# Fitting an antibody to a polar loop and an aromatic helix on NOP52

A surface that sets a serine-rich loop beside exposed aromatic rings and scattered charges poses several chemical problems at once. Polar groups need new partners when they lose their water, rings need nonpolar cover, and charges need suitable neighbours. The site studied here, on a variant of the nucleolar protein NOP52 from Hypocreales, presented this mixture to an antibody Fv.

Target sequence: MAATALPFIRNLASSNSKLRTQSISTLESYLSTRQTLPRDEAQKLWTGLFYALWMSDRARAQQHLADRIASLAPPDAGLESWYASFWEVISRQWSSIDALRLDKFLLLVRRLLAAQVRWAVRSGEFGLVAGVLKC

Starting antibody: VH: EVQLVQSGAEVKKPGESLKISCKGSGYTFTDYNIGWVRQMPGKGLEWMGFIAVEKGLTNYAPSFQGQVTISADKSISTAYLQWSSLKASDTAMYYCARLEPLWPFESTLSWGQGTLVTVSS VL: DIQMTQSPSSLSASVGDRVTITCRASQSTLDSLAWYQQKPGKAPKLLIYAASNLQSGVPSRFSGSGSGTDFTLTISSLQPEDFATYYCQQQNLFRYTFGQGTKVEIK

The predicted pose of the binder on its target:
């Protein structure tokens, strides 16, 4: 993790909603330059993003936040790690989603699946999508 | 300096309500989460849950969901742990703790001094 | 939830002894593990964070090691002030769980 990125990415865990939102903006810039993304780093980033979405409490803000999180991606070279890590984190943390939060996480899941399908189509790597669908 | 100061010891009877407090100072209260930890006499530490104090959002450990209420009043930098009807099994030391956000989103705990709650028939 | 199994539950040791305490997680923790020391009547004190990083102000005789699911706290030369109960804690996201504790007693 680059030293200049670390303090603002930690703010994904902040109680303060403005700090969390600023962290997502900075994370977007950070990801856009990452040609390689280690699996453990991607899992840590998704853990922070899971927390940030879990903390959102307004219906319209929830949809916007979920859409914004779903649009985050590294360059295509990092996407396998990025999507694999998403499914690991969402699976691990699923039990922490109560009924009040379910809809925003289902939206995120649908958006991430759609993004992964679009990636598989443009890359010809349909095996990745078939594995997800069998789960 | 960061301090969490908890309310004093309580002696209660089963069926009574109770609200204990944890006042934070030396930092921006709304930037951090506050957690609660139970320690029954002679036993280990048990995570109860936390509150994100800016908006009052809570997460409870499964065994404590519906058993206690965690709340906060950010205007006075104070978090609370509350029972509507105490049981003898609620006798324990209760710690509040500030969640220290560390990379990579691990939280360690900066602890208050504890509040002893004794519930006896 | 990740279950934390700590061993031994207690041990007796003499001043100067090397002491090791282990903690096993039921799933990988991404090395997000902390160690705490608790003396009777006191709040726990952080010793080690992120599996191996020594907290500021903690004596260098304390060290943490391990990764994935298996972690160890080591006291290289036990001192009189180290007789206490030690806890590991999983610290990944809002699922925080503690080990059962290890009481270190004077022999």
């Amino acid at each position: 993790m680059a030293a200049t990125a670390l303090p603002f990415i930690r703010n994904l865990a902040s109680s303060n909603s403005k700090l969390r939102t600023q962290s997502i903006s900075t994370l977007e810039s950070y990801l856009s330059t990452r040609q390689t993304l280690p699996r453990d780093e991607a899992q840590k980033l998704w853990t922070g993003l899971f927390y940030a979405l879990w903390m959102s409490d307004r219906a319209r803000a929830q949809q916007h936040l979920a859409d914004r999180i779903a649009s985050l991606a590294p360059p295509d070279a990092g996407l396998e790690s990025w999507y694999a890590s998403f499914w690991e984190v969402i699976s691990r943390q699923w039990s922490s989603i109560d009924a009040l939060r379910l809809d925003k996480f289902l939206l995120l899941v649908r958006r991430l699946l759609a993004a992964q399908v679009r990636w598989a189509v443009r890359s010809g790597e349909f095996g990745l999508v078939a594995g997800v669908l069998k789960c | 300096e960061v301090q969490l100061v908890q309310s004093g010891a309580e002696v209660k009877k089963p069926g009574e309500s109770l609200k204990i407090s944890c006042k934070g100072s030396g930092y921006t209260f709304t930037d951090y989460n506050i957690g609660w930890v139970r320690q029954m006499p002679g036993k280990g530490l048990e995570w109860m849950g936390f509150i994100a104090v800016e908006k009052g959002l809570t997460n409870y450990a499964p065994s404590f969901q519906g058993q206690v209420t965690i709340s906060a009043d950010k205007s006075i930098s104070t978090a609370y742990l509350q029972w509507s009807s105490l049981k003898a099994s609620d006798t324990a030391m209760y710690y509040c703790a500030r969640l220290e956000p560390l990379w990579p989103f691990e939280s360690t705990l900066s602890w208050g001094q504890g509040t002893l709650v004794t519930v006896s028939s | 939830d990740i279950q934390m199994t700590q061993s031994p539950s207690s041990l007796s040791a003499s001043v100067g002894d090397r002491v090791t305490i282990t903690c096993r997680a039921s799933q990988s923790t991404l090395d997000s593990l902390a160690w705490y020391q608790q003396k009777p009547g006191k709040a726990p004190k952080l010793l080690i964070y992120a599996a191996s990083n020594l907290q500021s102000g903690v004596p260098s005789r304390f060290s943490g090691s391990g990764s994935g699911t298996d972690f160890t706290l080591t006291i290289s030369s036990l001192q009189p002030e180290d007789f206490a109960t030690y806890y590991c804690q999983q610290q990944n996201l809002f699922r925080y769980t503690f080990g059962q504790g290890t009481k270190v007693e004077i022999k």

All structures and outcomes below were computed, and none was confirmed by experiment. Each step made one or two substitutions in the parent, the best design up to that point. Antibody residues are marked VH or VL, and numbering runs sequentially along each chain.

## The VH loops facing target S15 and Y51

Step 1 made the substitution VH N33->Y in CDR-H1, and the variant was predicted to bind much more weakly. The asparagine had formed a hydrogen bond with target Y51, whereas the tyrosine variant could not be placed reliably on the target. A plausible reading was that the large ring did not fit where the compact amide had sat. The starting design remained the parent.

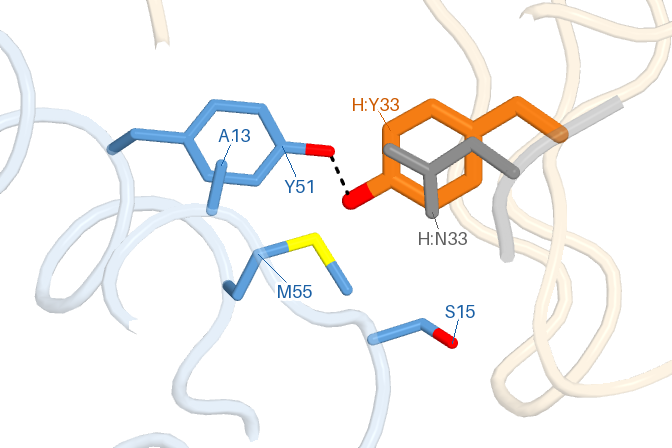
VH N33->Y beside target A13, S15, Y51 and M55, with the old side chain in gray, the new one in orange and the target residues in blue. In every panel, a dashed line is a polar contact in that particular model; some don't hold up in repeat predictions, and the text doesn't count them.

In step 2, VH V53->T in CDR-H2 gave a design predicted to bind more tightly. Valine had engaged target S15 through a backbone hydrogen bond. Threonine kept that bond and added one from its side chain to the same serine. The two amino acids have nearly the same shape, with a hydroxyl in place of a methyl, so the gain probably came from supplying a polar partner without demanding more room. This variant became the parent.

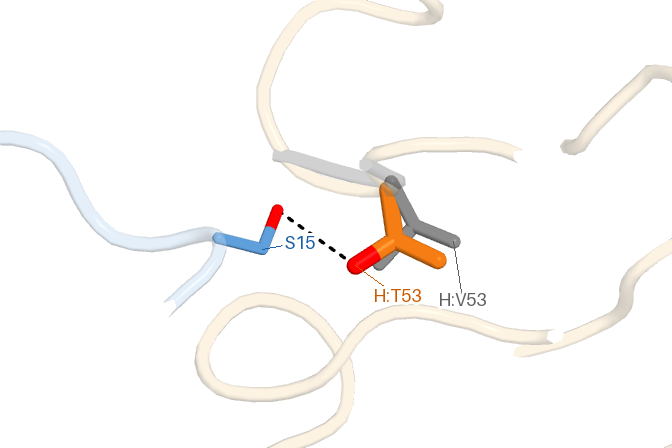
VH V53->T next to target S15.

Step 3 paired VH T30->L with VH D31->Q in CDR-H1, and predicted binding was much weaker. The threonine had made backbone hydrogen bonds with target S15 and N16. The aspartate had bonded along target S14, S15 and N16 and rested against L19. No dependable complex emerged for the variant, which suggested that longer side chains disturbed this close meeting of loops, although the effect could not be assigned to either one. Both substitutions were dropped.

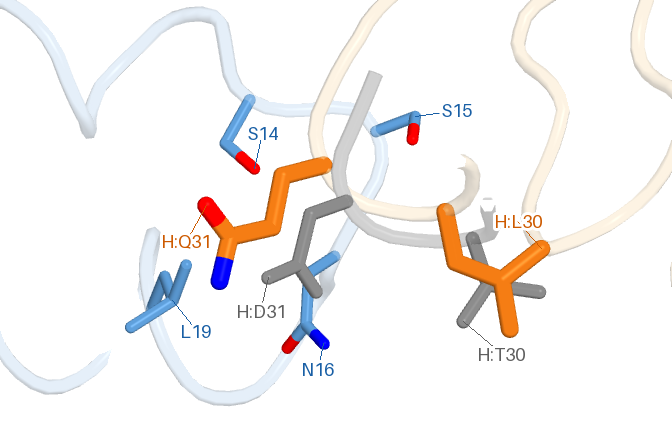
VH T30->L and VH D31->Q with target S14, S15, N16 and L19.

## CDR-L3 and CDR-H2 around the aromatic helix

Step 4 introduced VL L93->N and VL F94->M in CDR-L3, a pair predicted to bind more tightly. The leucine had lain against target T47, F50, Y51 and Q93, while the asparagine only grazed target Y51, R92 and Q93. Methionine covered the same target residues as phenylalanine had: F50, Y51, W54 and S96.

The wider interface shifted too. VH F50 met target W54, VH P101 met target R10, and VL D31 formed a salt bridge with target K44. Among the contacts lost was the bond from VH N33 to target Y51, which was evidently dispensable. Smaller or more flexible side chains may have let the Fv settle differently, but neither substitution was tested alone. Both were carried forward.

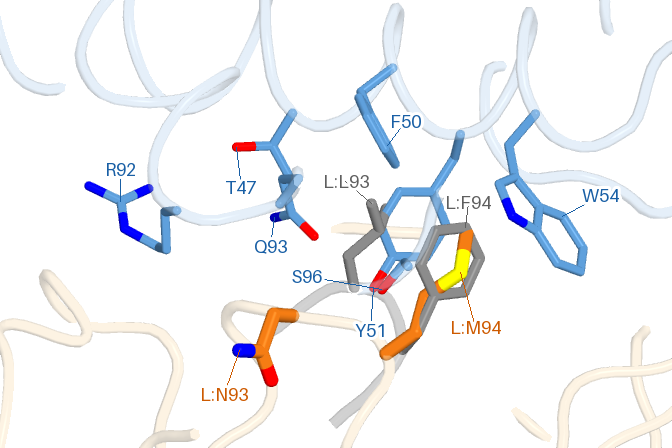
VL L93->N and VL F94->M among target T47, F50, Y51, W54, R92, Q93 and S96.

With VH E54->Y and VH L57->W, both in CDR-H2, step 5 was predicted to bind far more weakly. The glutamate had lain along target N16 and S17, hydrogen bonding to both the backbone and side chain of S17, and the leucine had touched target M55. The variant had no trustworthy binding arrangement. Lost polar bonds or crowding by the rings could have been responsible, and the parent was kept.

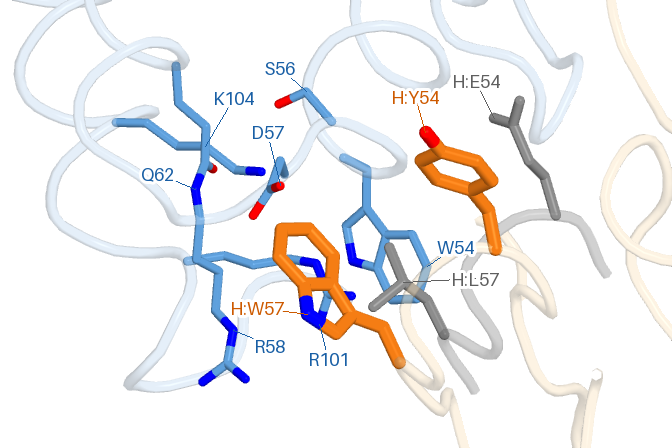
VH E54->Y and VH L57->W with target W54, S56, D57, R58, Q62, R101 and K104.

Step 6 combined VH N59->V in CDR-H2 with VL S28->Y in CDR-L1. Much weaker binding was predicted. Valine still touched target W54, as asparagine had, while tyrosine found no lasting partner where serine had brushed target R92. These small local changes explained little. The cost may have lain elsewhere, since VH F50 left target W54 and the salt bridge from VL D31 to target K44 disappeared. Neither substitution was retained.

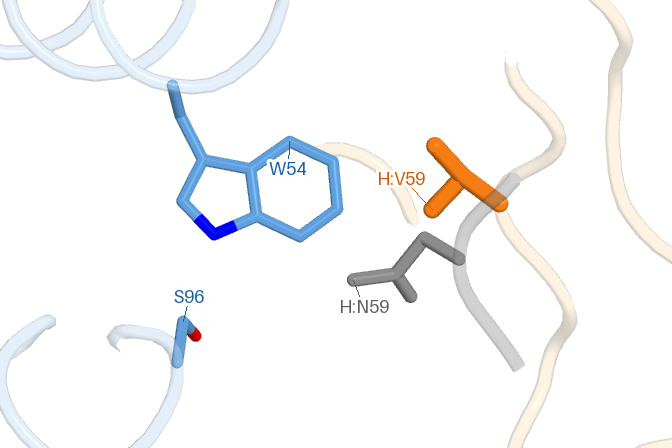
VH N59->V near target W54 and S96.

## CDR-H3 and its neighbouring loops

Step 7 brought together VH W103->P in CDR-H3 and VL M94->I, and the result was predicted to bind more weakly. Tryptophan had spanned target T4, I9 and K44, but proline made no consistent contact. Isoleucine kept target Y51 and W54 and gained a backbone hydrogen bond to target Q93, while losing target F50 and S96. Reduced coverage at either position could have outweighed the new contacts made by VH P101 and VH L102. The parent stayed in place.

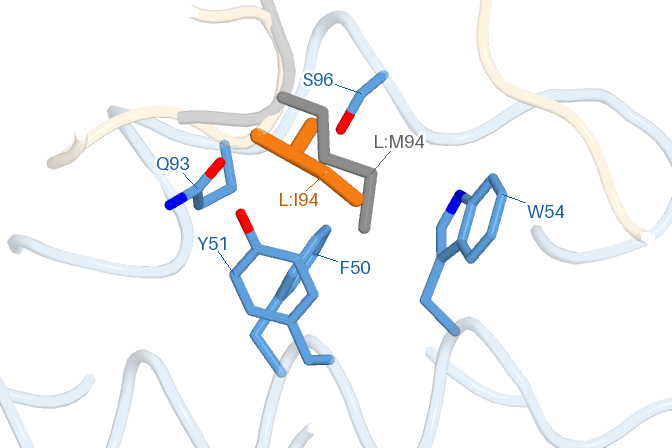
VL M94->I with target F50, Y51, W54, Q93 and S96.

In step 8, VH F105->L in CDR-H3 and VL M94->F left predicted binding about the same. VH F105 had only skimmed target T4 and R10, whereas leucine settled against target T47 and Y51. The restored VL phenylalanine touched target Y51, W54 and S96 but missed target F50. VL Y96 also lost its hydrogen bond to target Y51, so gains and losses may have cancelled. The pair was not adopted.

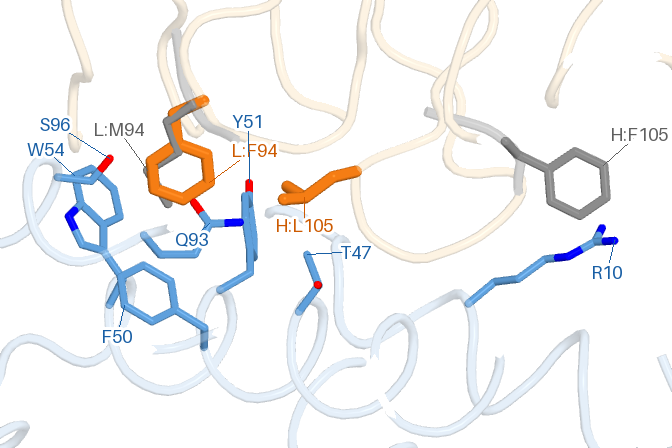
VH F105->L and VL M94->F with target R10, T47, F50, Y51, W54, Q93 and S96.

Step 9 changed only VH E54->V in CDR-H2, and this design was predicted to bind much more weakly. Glutamate's contacts along target S15, N16 and S17 gave way to a complex too uncertain to interpret. Valine has no polar side-chain group with which to replace the bonds to S17. Together with the tyrosine in step 5, this suggested that the position depended on glutamate's reach and hydrogen-bonding geometry. Glutamate was kept.

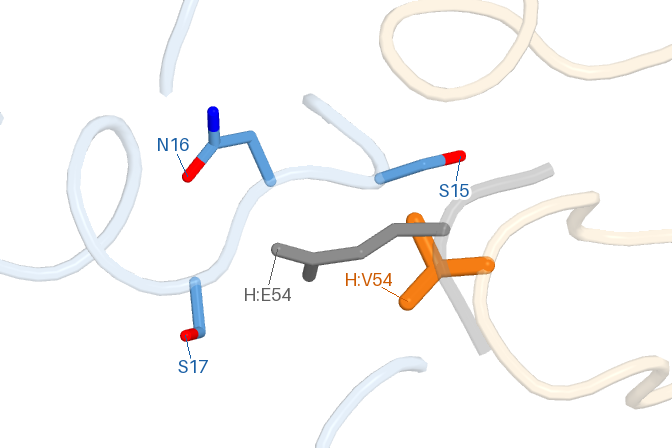
VH E54->V beside target S15, N16 and S17.

For step 10, VH L102->Y in CDR-H3 accompanied VL N93->L, and the prediction was weaker binding. VH L102 had leaned on target Y51, while tyrosine made only glancing contact with target R10. The VL leucine recovered its original contacts with target T47, F50, Y51 and Q93. However, VH F50 parted from target W54 and VL D31 from target K44, undoing gains from step 4. Fuller packing at one position apparently did not compensate for losses elsewhere, and the variant was set aside.

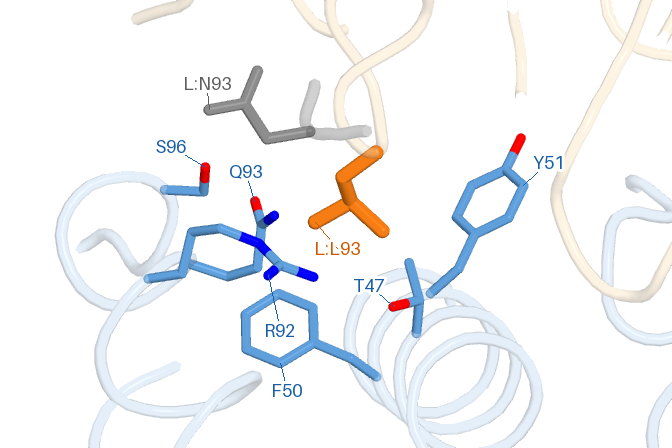
VL N93->L among target T47, F50, Y51, R92, Q93 and S96.

Step 11 joined VH P104->E in CDR-H3 to VL M94->F and was predicted to bind more weakly. Proline had lacked a stable target partner, whereas glutamate formed a salt bridge with target K44. VH E100 also paired with target R10, and phenylalanine touched the same residues as methionine had. Apart from VH W103 losing target T4, the contacts offered no explanation for the decline. The parent was unchanged.

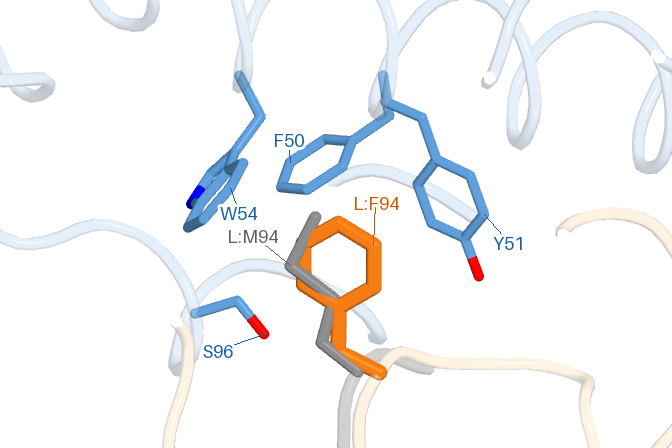
VL M94->F against target F50, Y51, W54 and S96.

## Target W54 and the edges of the site

Step 12 placed VH F50->G and VH L57->I in CDR-H2, with far weaker binding predicted. The phenylalanine had rested on target W54 and the leucine on target M55, and the variant could not be positioned with confidence. Glycine removed an entire ring and isoleucine moved a branch closer to the backbone, so either might have spoiled the cover over this nonpolar patch. Both were discarded.

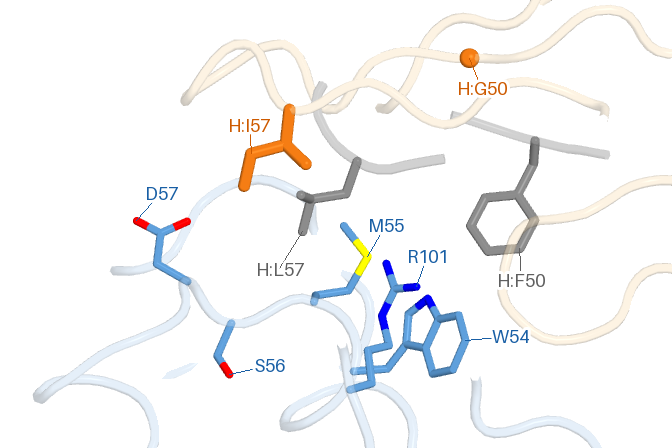
VH F50->G and VH L57->I with target W54, M55, S56, D57 and R101.

In step 13, the single substitution VL M94->Q was predicted to make the antibody bind much more weakly. Methionine had nestled among target F50, Y51, W54 and S96, while glutamine yielded no reliable complex. Because the two side chains are similar in length, polarity was the likelier cause: an amide is costly to strip of water among aromatic rings. Methionine stayed.

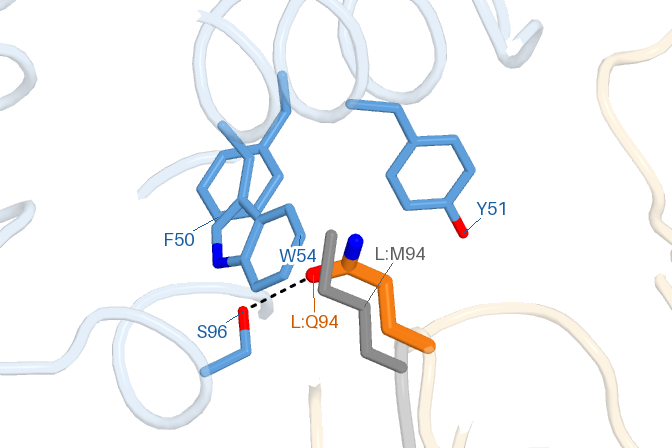
VL M94->Q beside target F50, Y51, W54 and S96.

Step 14 tested VH T30->Y in CDR-H1 with VH N59->V in CDR-H2, and the pair was predicted to bind far more weakly. Tyrosine kept the backbone bond to target N16 and lay against that residue, but the bond to target S15 was lost. Valine still touched target W54, while VH F50 lost it and VL M94 lost target F50. The resemblance to step 6 cast suspicion on the valine, though it was never tried alone. The parent was retained.

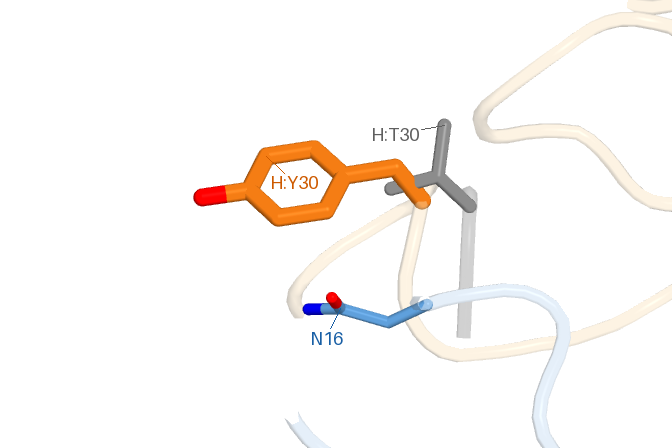
VH T30->Y next to target N16.

Step 15 combined VH P104->E in CDR-H3 with VL N92->G in CDR-L3, and the design was predicted to bind much more tightly. Where proline had lacked a steady contact, glutamate now touched target T4, without the bridge to target K44 seen in step 11. The asparagine had rested on target R92 and made a backbone hydrogen bond to target Q93, whereas glycine made backbone bonds to both. VH E100 gained a salt bridge with target R10, VH P101 reached target A13, and VH L57 reached target W54.

Glycine may have allowed the backbone a closer approach. The bridge to target R10 had also appeared in step 11, so it was unlikely to explain the gain by itself. Credit belonged to the pair, and both were kept.

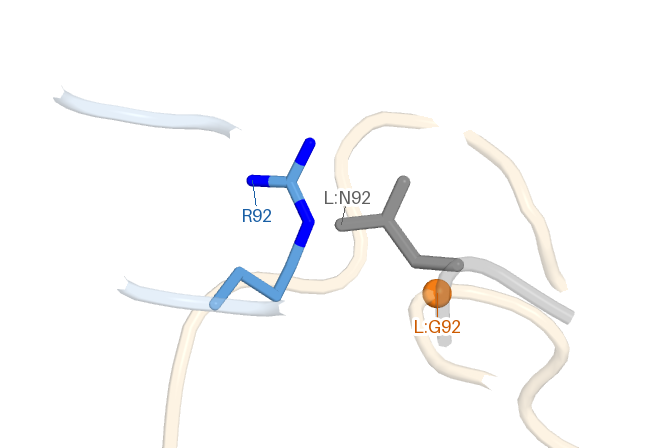
VL N92->G beside target R92.

## The whole interface

The design from step 15 was the best overall and was predicted to bind far more tightly than the starting antibody. It carried VH V53->T, VH P104->E, VL N92->G, VL L93->N and VL F94->M.

Final antibody: VH: EVQLVQSGAEVKKPGESLKISCKGSGYTFTDYNIGWVRQMPGKGLEWMGFIATEKGLTNYAPSFQGQVTISADKSISTAYLQWSSLKASDTAMYYCARLEPLWEFESTLSWGQGTLVTVSS VL: DIQMTQSPSSLSASVGDRVTITCRASQSTLDSLAWYQQKPGKAPKLLIYAASNLQSGVPSRFSGSGSGTDFTLTISSLQPEDFATYYCQQQGNMRYTFGQGTKVEIK

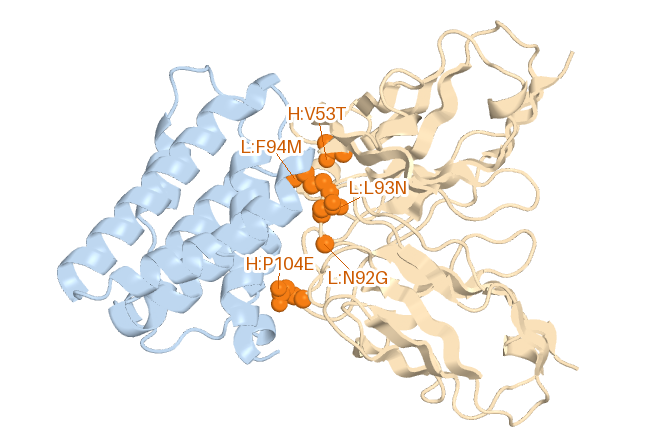
The final complex, with the target in pale blue, the antibody in pale orange and the side chains that differ from the start as orange spheres.

Along the target's polar stretch from S14 to S17, the predictions favored closely fitted hydrogen-bonding residues: threonine at VH 30 and 53, aspartate at VH 31 and glutamate at VH 54. Single substitutions gave the clearest support at VH 53 and 54.

Over target F50, Y51, W54 and M55, they favored nonpolar cover from VL M94, VH F50 and VH L57. Next to that patch, glycine at VL 92 and asparagine at VL 93 suited target R92 and Q93, although each arrived with another substitution. Complementary charges completed the modelled interface, with VH E100 at target R10, VL D31 at target K44 and VH K55 at target D57.

The predictions argued against tyrosine at VH 33, valine at VH 54 and a polar amide at VL 94. On the less certain evidence of paired substitutions, they also discouraged bulkier residues at VH 30, 31, 57 and 102, valine at VH 59, and removal of the rings at VH 50 and 103.